The target is a histidine-containing phosphotransfer protein from Turnera subulata; the sequence shown may be only one domain of it.

Target sequence: MVGINIRLQQTNFIKHLQDQGILDNNFNNFLSLRIENPGLVVEVIAGFIHNSDTTISELNDQLHADDLDFAKVGHYVHQLKGSSASIGGYRMVLEVLGLRDGCYEGDRNKCFEAFEKVKEEYQILKENLVIISEVQQLEQTLMANVAARRARA

Starting nanobody, the first parent, numbered sequentially: QVQLVESGGGLVQAGGSLRLSCAASGRPISKMLMAWFRQAPGKEREFVAAVLPSGFTLYADSVKGRFTISRDNAKNTVFLQMNSLKPEDTAVYYCAAKELGRGGPTASYFEYWGQGTQVTVSS

Structures and effects on binding alike are computed, the effects coming from a prediction model's own scoring of the interface; nothing here has been measured.

What happens to the starting nanobody with methionine in place of Leu58, in the second binding loop (CDR2), and alanine in place of Tyr109, in the third (CDR3)?

Prediction: the pair is predicted to weaken binding greatly, so the parent is unchanged. In the parent, Leu58 rests against the target's Ile6, Gln9 and Val135, while Tyr109 hydrogen-bonds to Glu134 and lies over Gln137, Leu138 and Thr141. The variant has no reliably placed complex, so its contacts cannot be read. Alanine is too small to replace tyrosine's contacts, which may contribute, but the two replacements are not separated.

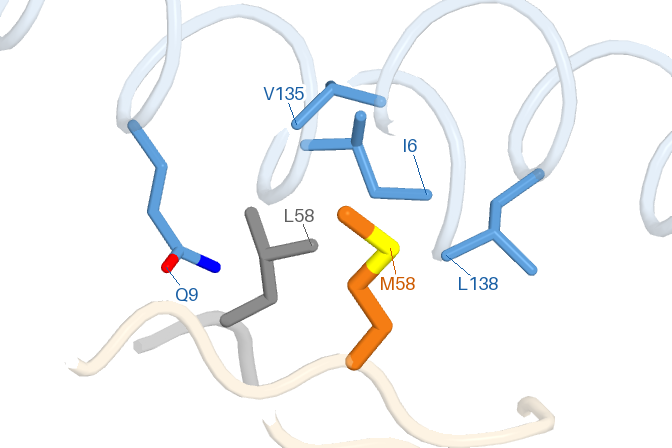
Close-up of methionine in place of Leu58, with the target's Ile6, Gln9, Val135 and Leu138; the old side chain is gray, the new one orange and the target's residues blue. Only one of the repeated predictions is pictured each time, with dashes for its possible hydrogen bonds; only those that persist from model to model count as bonds in the text.

How does the parent respond to isoleucine in place of Leu52, in CDR2, together with aspartate in place of Leu100, in CDR3?

Prediction: this variant is inferior by the score, and the parent stays. Leu52 sits against the target's Ile131 and Val135; isoleucine keeps Ile131 but trades Val135 for Glu134. Leu100 lies against Glu134, where aspartate brings a second negative charge, though it also hydrogen-bonds to Gln137. The binder shifts, and Lys98 loses its salt bridge with Glu134. Repulsion between Asp100 and Glu134 is a likely part of the cost, although the shared result cannot prove it.

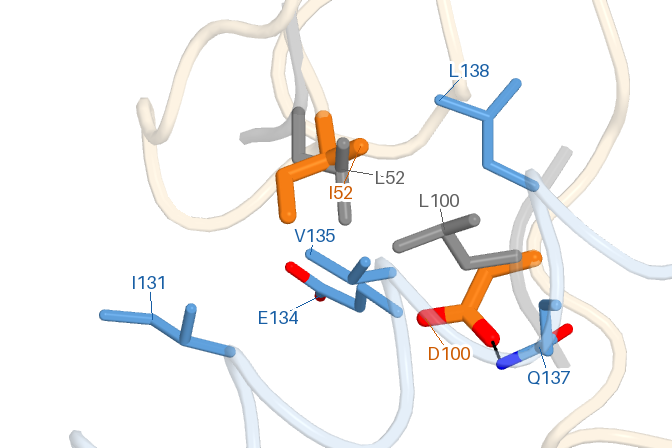
Close-up of isoleucine in place of Leu52 and aspartate in place of Leu100, the old binder laid onto the new pose, with the target's Ile131, Glu134, Val135, Gln137 and Leu138.

What is the effect of aspartate in place of Gly101 and isoleucine in place of Thr106, both in CDR3?

Prediction: the variant is predicted to strengthen binding, and it becomes the new parent. Gly101 only grazes the target's Glu134, and Thr106 has no lasting contact. After the change, the backbone of Asp101 hydrogen-bonds to Gln137, and Ile106 nestles against Gly39, Gln137 and Gln140. The binder shifts, giving up the Lys98 salt bridge and the Tyr109 hydrogen bond, both with Glu134. Ile106 probably helps by offering more nonpolar surface than threonine, but its share is not isolated.

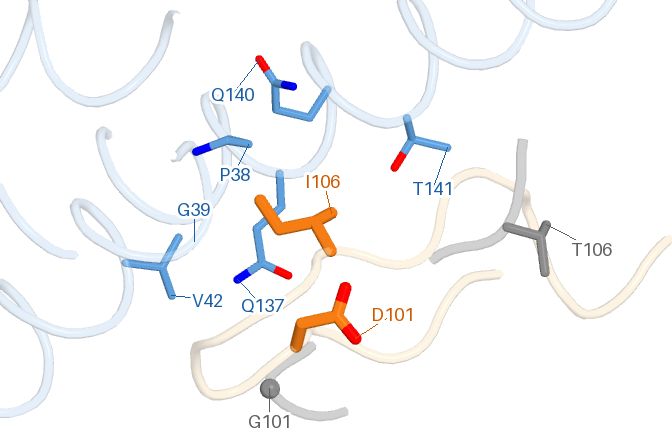
Close-up of isoleucine in place of Thr106 and aspartate in place of Gly101, the old binder laid onto the new pose, with the target's Pro38, Gly39, Val42, Gln137, Gln140 and Thr141.

Can this parent take leucine in place of Ser54, in CDR2, and asparagine in place of Lys98, in CDR3?

Prediction: binding is predicted to be badly impaired, and the parent is kept. Ser54 hydrogen-bonds to the target's Glu134 through both its backbone and its side chain. Leucine instead lies against Glu127, Val130 and Ile131. At position 98, lysine's contact with Thr141 dwindles to a light touch with asparagine. Leucine cannot replace serine's side-chain hydrogen bond, a plausible part of the loss, yet either replacement could matter.

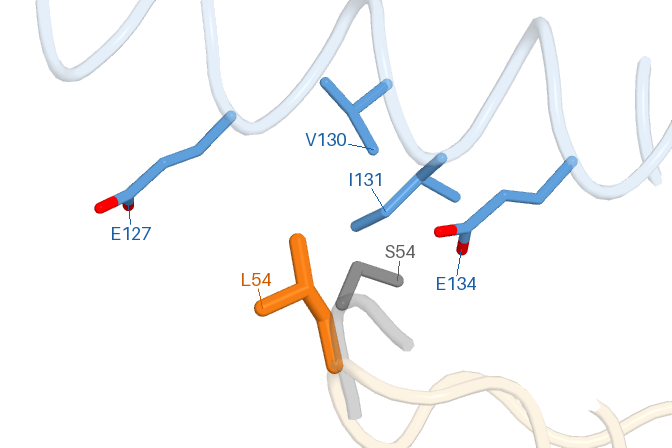
Close-up of leucine in place of Ser54, with the target's Glu127, Val130, Ile131 and Glu134.

What follows from valine in place of Leu58, in CDR2, and glutamate in place of Gly104, in CDR3?

Prediction: the score is essentially unchanged, and the parent carries on as before. Leu58 touches the target's Ile6, Gln9, Val135 and Leu138, whereas the shorter valine holds only Ile6 and Leu138. Gly104 merely brushes Gly39 and Glu43, and glutamate makes no lasting contact. Leu52 gains Leu138 as Phe47 loses it. Valine is still nonpolar, which may be why the trimmed contact is tolerated.

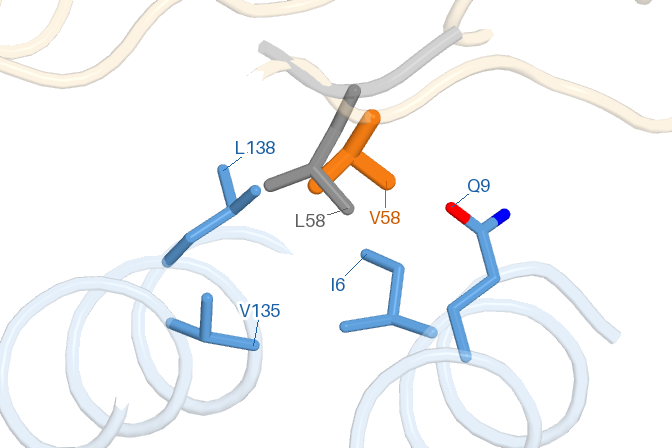
Close-up of valine in place of Leu58, with the target's Ile6, Gln9, Val135 and Leu138.

And histidine in place of Ala50 with phenylalanine in place of Tyr59, both in or beside CDR2?

Prediction: this is far inferior by the score, so the parent remains. Ala50 is a small residue against the target's Leu138, and Tyr59 hydrogen-bonds to Gln9 through its backbone. No trustworthy placement emerges for the variant, so neither new contact can be described. Histidine is much bulkier than alanine and may not fit, but this pair leaves the blame unsettled.

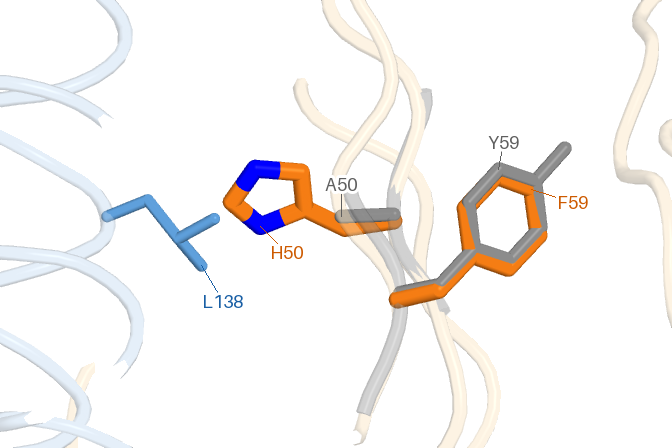
Close-up of histidine in place of Ala50 and phenylalanine in place of Tyr59, the variant laid onto the earlier design's pose, with the target's Leu138.

How does the parent fare with leucine in place of Tyr59, in CDR2, and methionine in place of Arg102 and glutamine in place of Tyr109, in CDR3?

Prediction: there is no real change in predicted binding, and the parent is retained. Leu59 keeps the hydrogen bond to the target's Gln9, as expected of a bond made by the backbone. Arg102 only skims Val42, Glu43 and Ala46, and methionine finds no lasting partner. At position 109, both tyrosine and glutamine touch the target lightly, around Thr141 and Asn145. With little contact at stake in any of the three places, a neutral result is reasonable.

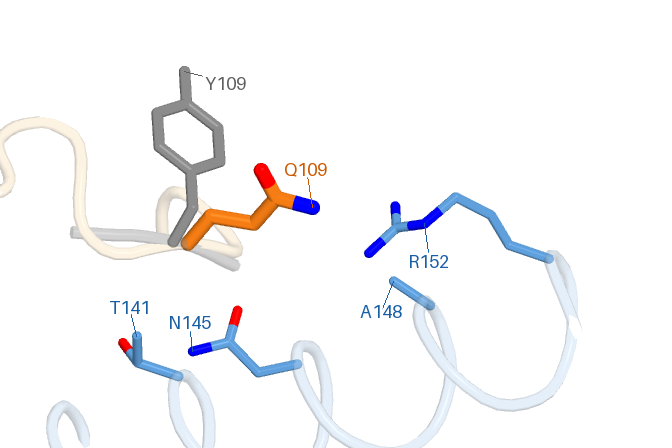
Close-up of glutamine in place of Tyr109, with the target's Thr141, Asn145, Ala148 and Arg152.

What do arginine in place of Ser54 and phenylalanine in place of Leu58, both in CDR2, do together?

Prediction: they are predicted to weaken binding severely, and the parent holds. Arg54 forms salt bridges with the target's Glu127 and Glu134, and Phe58 keeps all four of leucine's neighbors. Elsewhere, Phe47 loses Leu138, Phe56 loses Val135 and Ile106 loses Gln140. Two larger side chains may disturb the surrounding fit, but the contacts do not fully explain so large a drop. Attractive new charge pairs are evidently no guarantee of a better score.

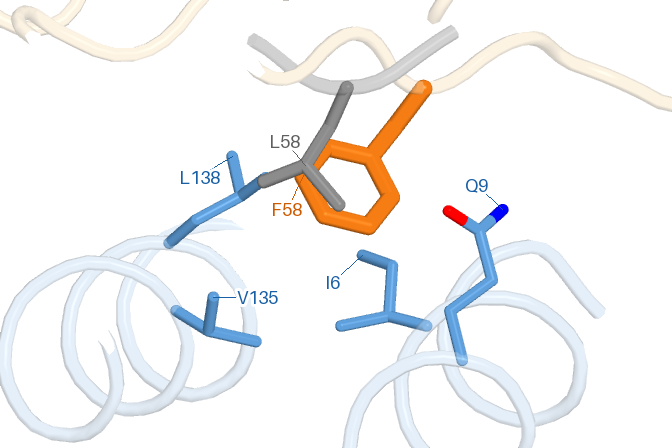
Close-up of phenylalanine in place of Leu58, with the target's Ile6, Gln9, Val135 and Leu138.

What if the parent has aspartate in place of Ser54 and isoleucine in place of Phe56, in CDR2, plus aspartate in place of Gly104, in CDR3?

Prediction: the variant is far inferior by the score, and the parent stands. Ser54 hydrogen-bonds to the target's Glu134, Phe56 fills a space beside Phe13, Ile131 and Val135, and Gly104 hardly meets the surface. The model does not settle on a dependable complex for the variant. Placing negative Asp54 near negative Glu134 is an obvious suspect, but three replacements share the result.

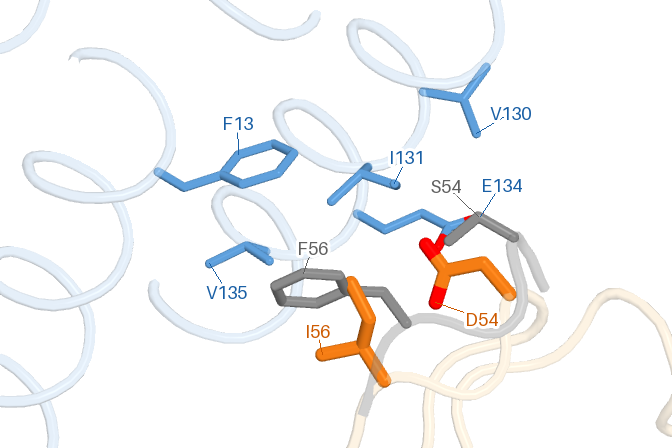
Close-up of aspartate in place of Ser54 and isoleucine in place of Phe56, with the target's Phe13, Val130, Ile131, Glu134 and Val135.

What comes of tryptophan in place of Lys98 and threonine in place of Ile106, both in CDR3?

Prediction: binding is predicted to be impaired, leaving the parent in place. Trp98 still meets the target's Thr141, as lysine does. Thr106, however, has no lasting contact, whereas Ile106 rests against Gly39, Gln137 and Gln140. The binder also shifts, costing Phe47 and Ala50 their contacts with Leu138. Losing isoleucine's nonpolar surface is a likely contributor, though tryptophan's part remains unknown.

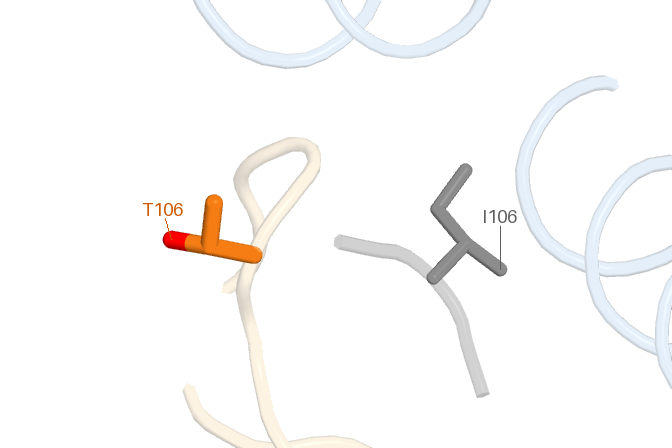
Close-up of threonine in place of Ile106, the old binder laid onto the new pose, with no target residue close enough to be drawn.

How does isoleucine in place of Lys98 combine with tyrosine in place of Phe110, again in CDR3?

Prediction: the combination is predicted to weaken binding by a wide margin, and the parent persists. Lys98 and Phe110 both lie against the target's Thr141; Ile98 only grazes it, and Tyr110 makes no lasting contact. The binder moves, and Phe47 exchanges Val2, Leu138 and Leu142 for Ile4. Tyrosine's added polar hydroxyl may suit this spot poorly, but the effect of either replacement alone is unknown.

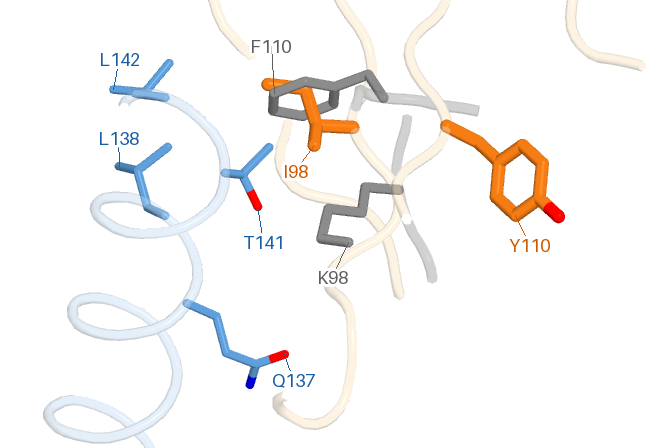
Close-up of isoleucine in place of Lys98 and tyrosine in place of Phe110, with the target's Gln137, Leu138, Thr141 and Leu142.

What is expected of isoleucine in place of Phe56, in CDR2, with serine in place of Gly104, in CDR3?

Prediction: a much poorer score is the result, and the parent is not replaced. Phe56 lies against the target's Phe13, Ile131 and Val135, while isoleucine only brushes Gln9 and Ile131. Ser104 makes no lasting contact, and the parent's Gly104 had little to lose. The likeliest reason is that isoleucine lacks the size and aromatic face of phenylalanine, with some doubt left by the second replacement.

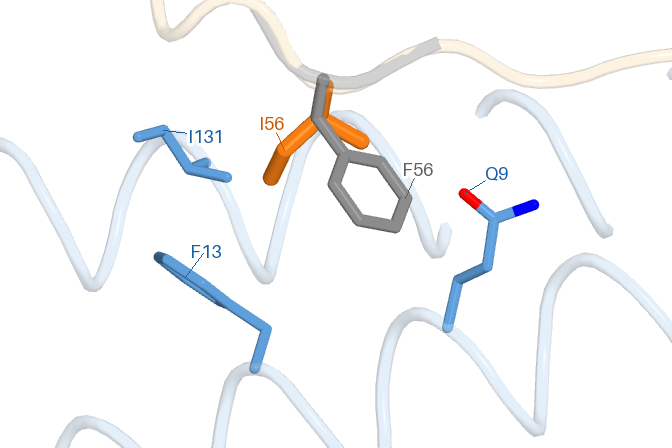
Close-up of isoleucine in place of Phe56, the old binder laid onto the new pose, with the target's Gln9, Phe13 and Ile131.

Does CDR2 accommodate asparagine in place of Leu52 and histidine in place of Ser54?

Prediction: the variant is predicted to bind far less well, so the parent continues. Leu52 sits against the target's Glu134 and Val135, where asparagine makes only faint contact. His54 keeps a hydrogen bond to Glu134 and adds contact with Ile131, but serine's backbone hydrogen bond is gone. The binder shifts, and Phe37, Phe47 and Ala50 lose contacts with the target's leucines. Polar asparagine is probably a poor substitute for leucine here, though histidine shares the result.

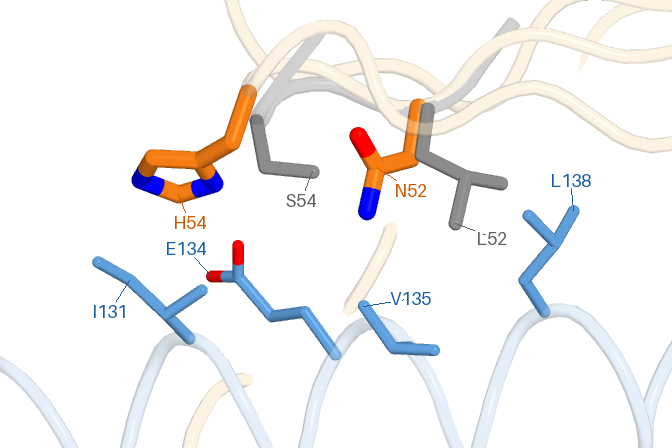
Close-up of asparagine in place of Leu52 and histidine in place of Ser54, the old binder laid onto the new pose, with the target's Ile131, Glu134, Val135 and Leu138.

What do asparagine in place of Lys31, in CDR1, and leucine in place of both Lys98 and Ser108, in CDR3, bring?

Prediction: they are inferior by the score, and the parent is unchanged. Position 31 has no lasting target contact before or after. Leu98 keeps lysine's contact with the target's Thr141, and Leu108 settles against Ala144, which serine only grazed. Meanwhile Ala50 loses Leu138, Leu52 loses Val135 and Ser54 loses its backbone hydrogen bond to Glu134. Those losses may outweigh the added contact, but no single replacement can be blamed.

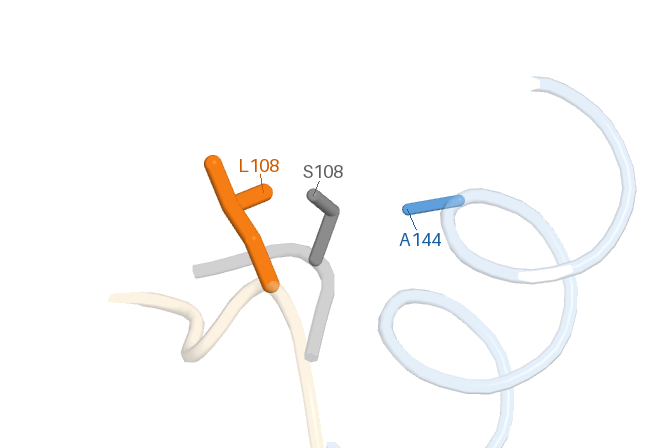
Close-up of leucine in place of Ser108, with the target's Ala144.

How does the parent behave with leucine in place of Lys98 and tyrosine in place of Arg102, both in CDR3?

Prediction: binding is predicted to improve, and this variant becomes the parent. Leu98 again maintains the contact with the target's Thr141. Arg102 only skims Val42, Glu43 and Ala46, whereas Tyr102 hydrogen-bonds to Glu134 and lies against it. Ala50 loses Leu138. Tyrosine, offering both an aromatic ring and a polar group, plausibly accounts for much of the gain, although Leu98 arrives with it.

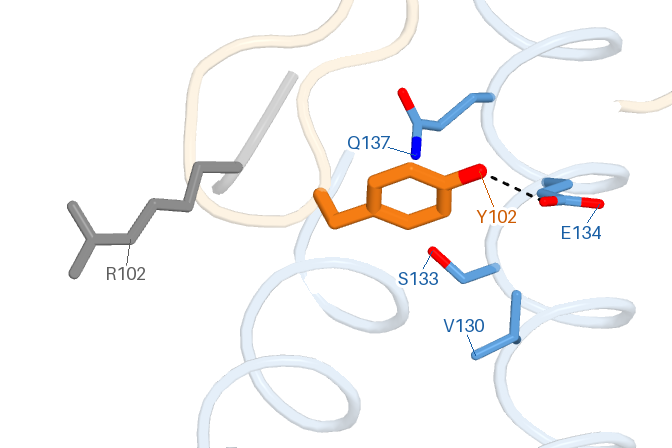
Close-up of tyrosine in place of Arg102, with the target's Val130, Ser133, Glu134 and Gln137.

What happens with isoleucine in place of Leu100, aspartate in place of Ser108 and glutamate in place of Tyr109, all in CDR3?

Prediction: this variant is superior by the score, and it takes over as the parent. Ile100 keeps leucine's contacts with the target's Glu134 and Gln137. Asp108 and Glu109 touch the surface as lightly as their predecessors. The visible gain is at Tyr102, which now reaches Ala46, Ile49 and Val130, while Ser54 loses both hydrogen bonds to Glu134 and Leu52 loses Val135. The contacts do not show how the three replacements bring this about.

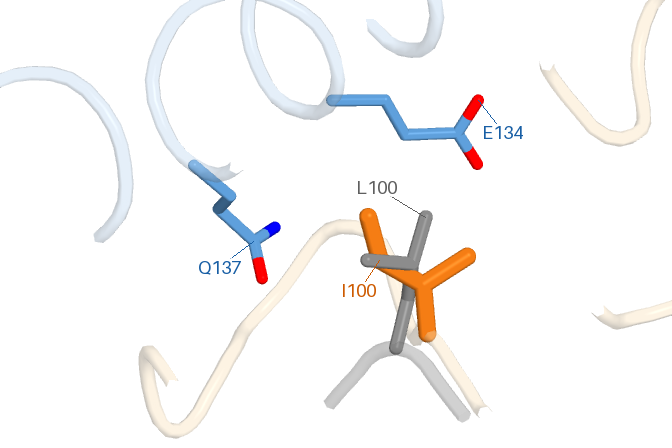
Close-up of isoleucine in place of Leu100, with the target's Glu134 and Gln137.

Which design stands at the end? The last variant is the overall best, and its predicted binding is far stronger than that of the starting nanobody. It carries Leu98, Ile100, Asp101, Tyr102, Ile106, Asp108 and Glu109.

Final sequence: QVQLVESGGGLVQAGGSLRLSCAASGRPISKMLMAWFRQAPGKEREFVAAVLPSGFTLYADSVKGRFTISRDNAKNTVFLQMNSLKPEDTAVYYCAALEIDYGGPIADEFEYWGQGTQVTVSS

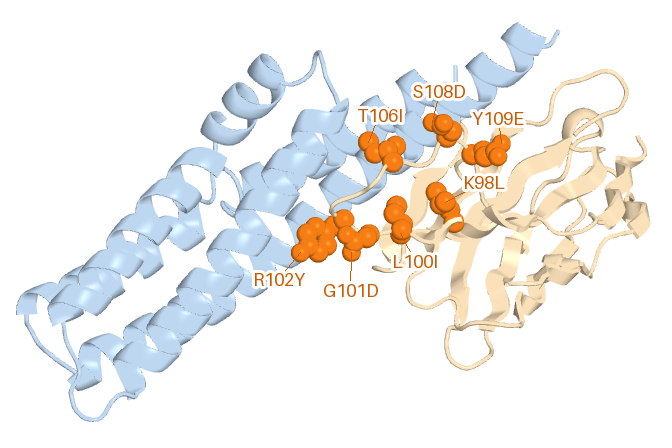
The whole final complex, with the target in pale blue, the binder in pale orange and the side chains that differ from the start as orange spheres.

What, then, does this target want from a binder?

The predictions favor a largely nonpolar CDR2 surface. Phe56 belongs beside the target's Phe13, Ile131 and Val135; both variants with isoleucine there score far worse, though each has other replacements. Leucine is the safest choice at 52, and a nonpolar residue suits 58, where valine is tolerated but methionine and phenylalanine appear in poor combinations. Ser54 is best left alone: leucine, arginine, aspartate and histidine all accompany large losses, even though the final design does without serine's hydrogen bonds to Glu134.

In CDR3, the predictions favor Ile106 against Gln137 and Gln140, Tyr102 reaching Ala46, Ile49 and Val130, and phenylalanine at 110. Position 100 suits leucine or isoleucine; aspartate risks repulsion from Glu134. Leucine at 98 is compatible with improvement, but also appears in a poorer variant. Position 109, at the edge, accepts glutamine and glutamate once the binder has shifted.

Above all, avoid polar substitutes for well-buried nonpolar side chains, extra negative charge close to Glu134, and bulk at Ala50, with the last resting on a single paired variant. A new salt bridge or contact is not enough if the surrounding fit suffers.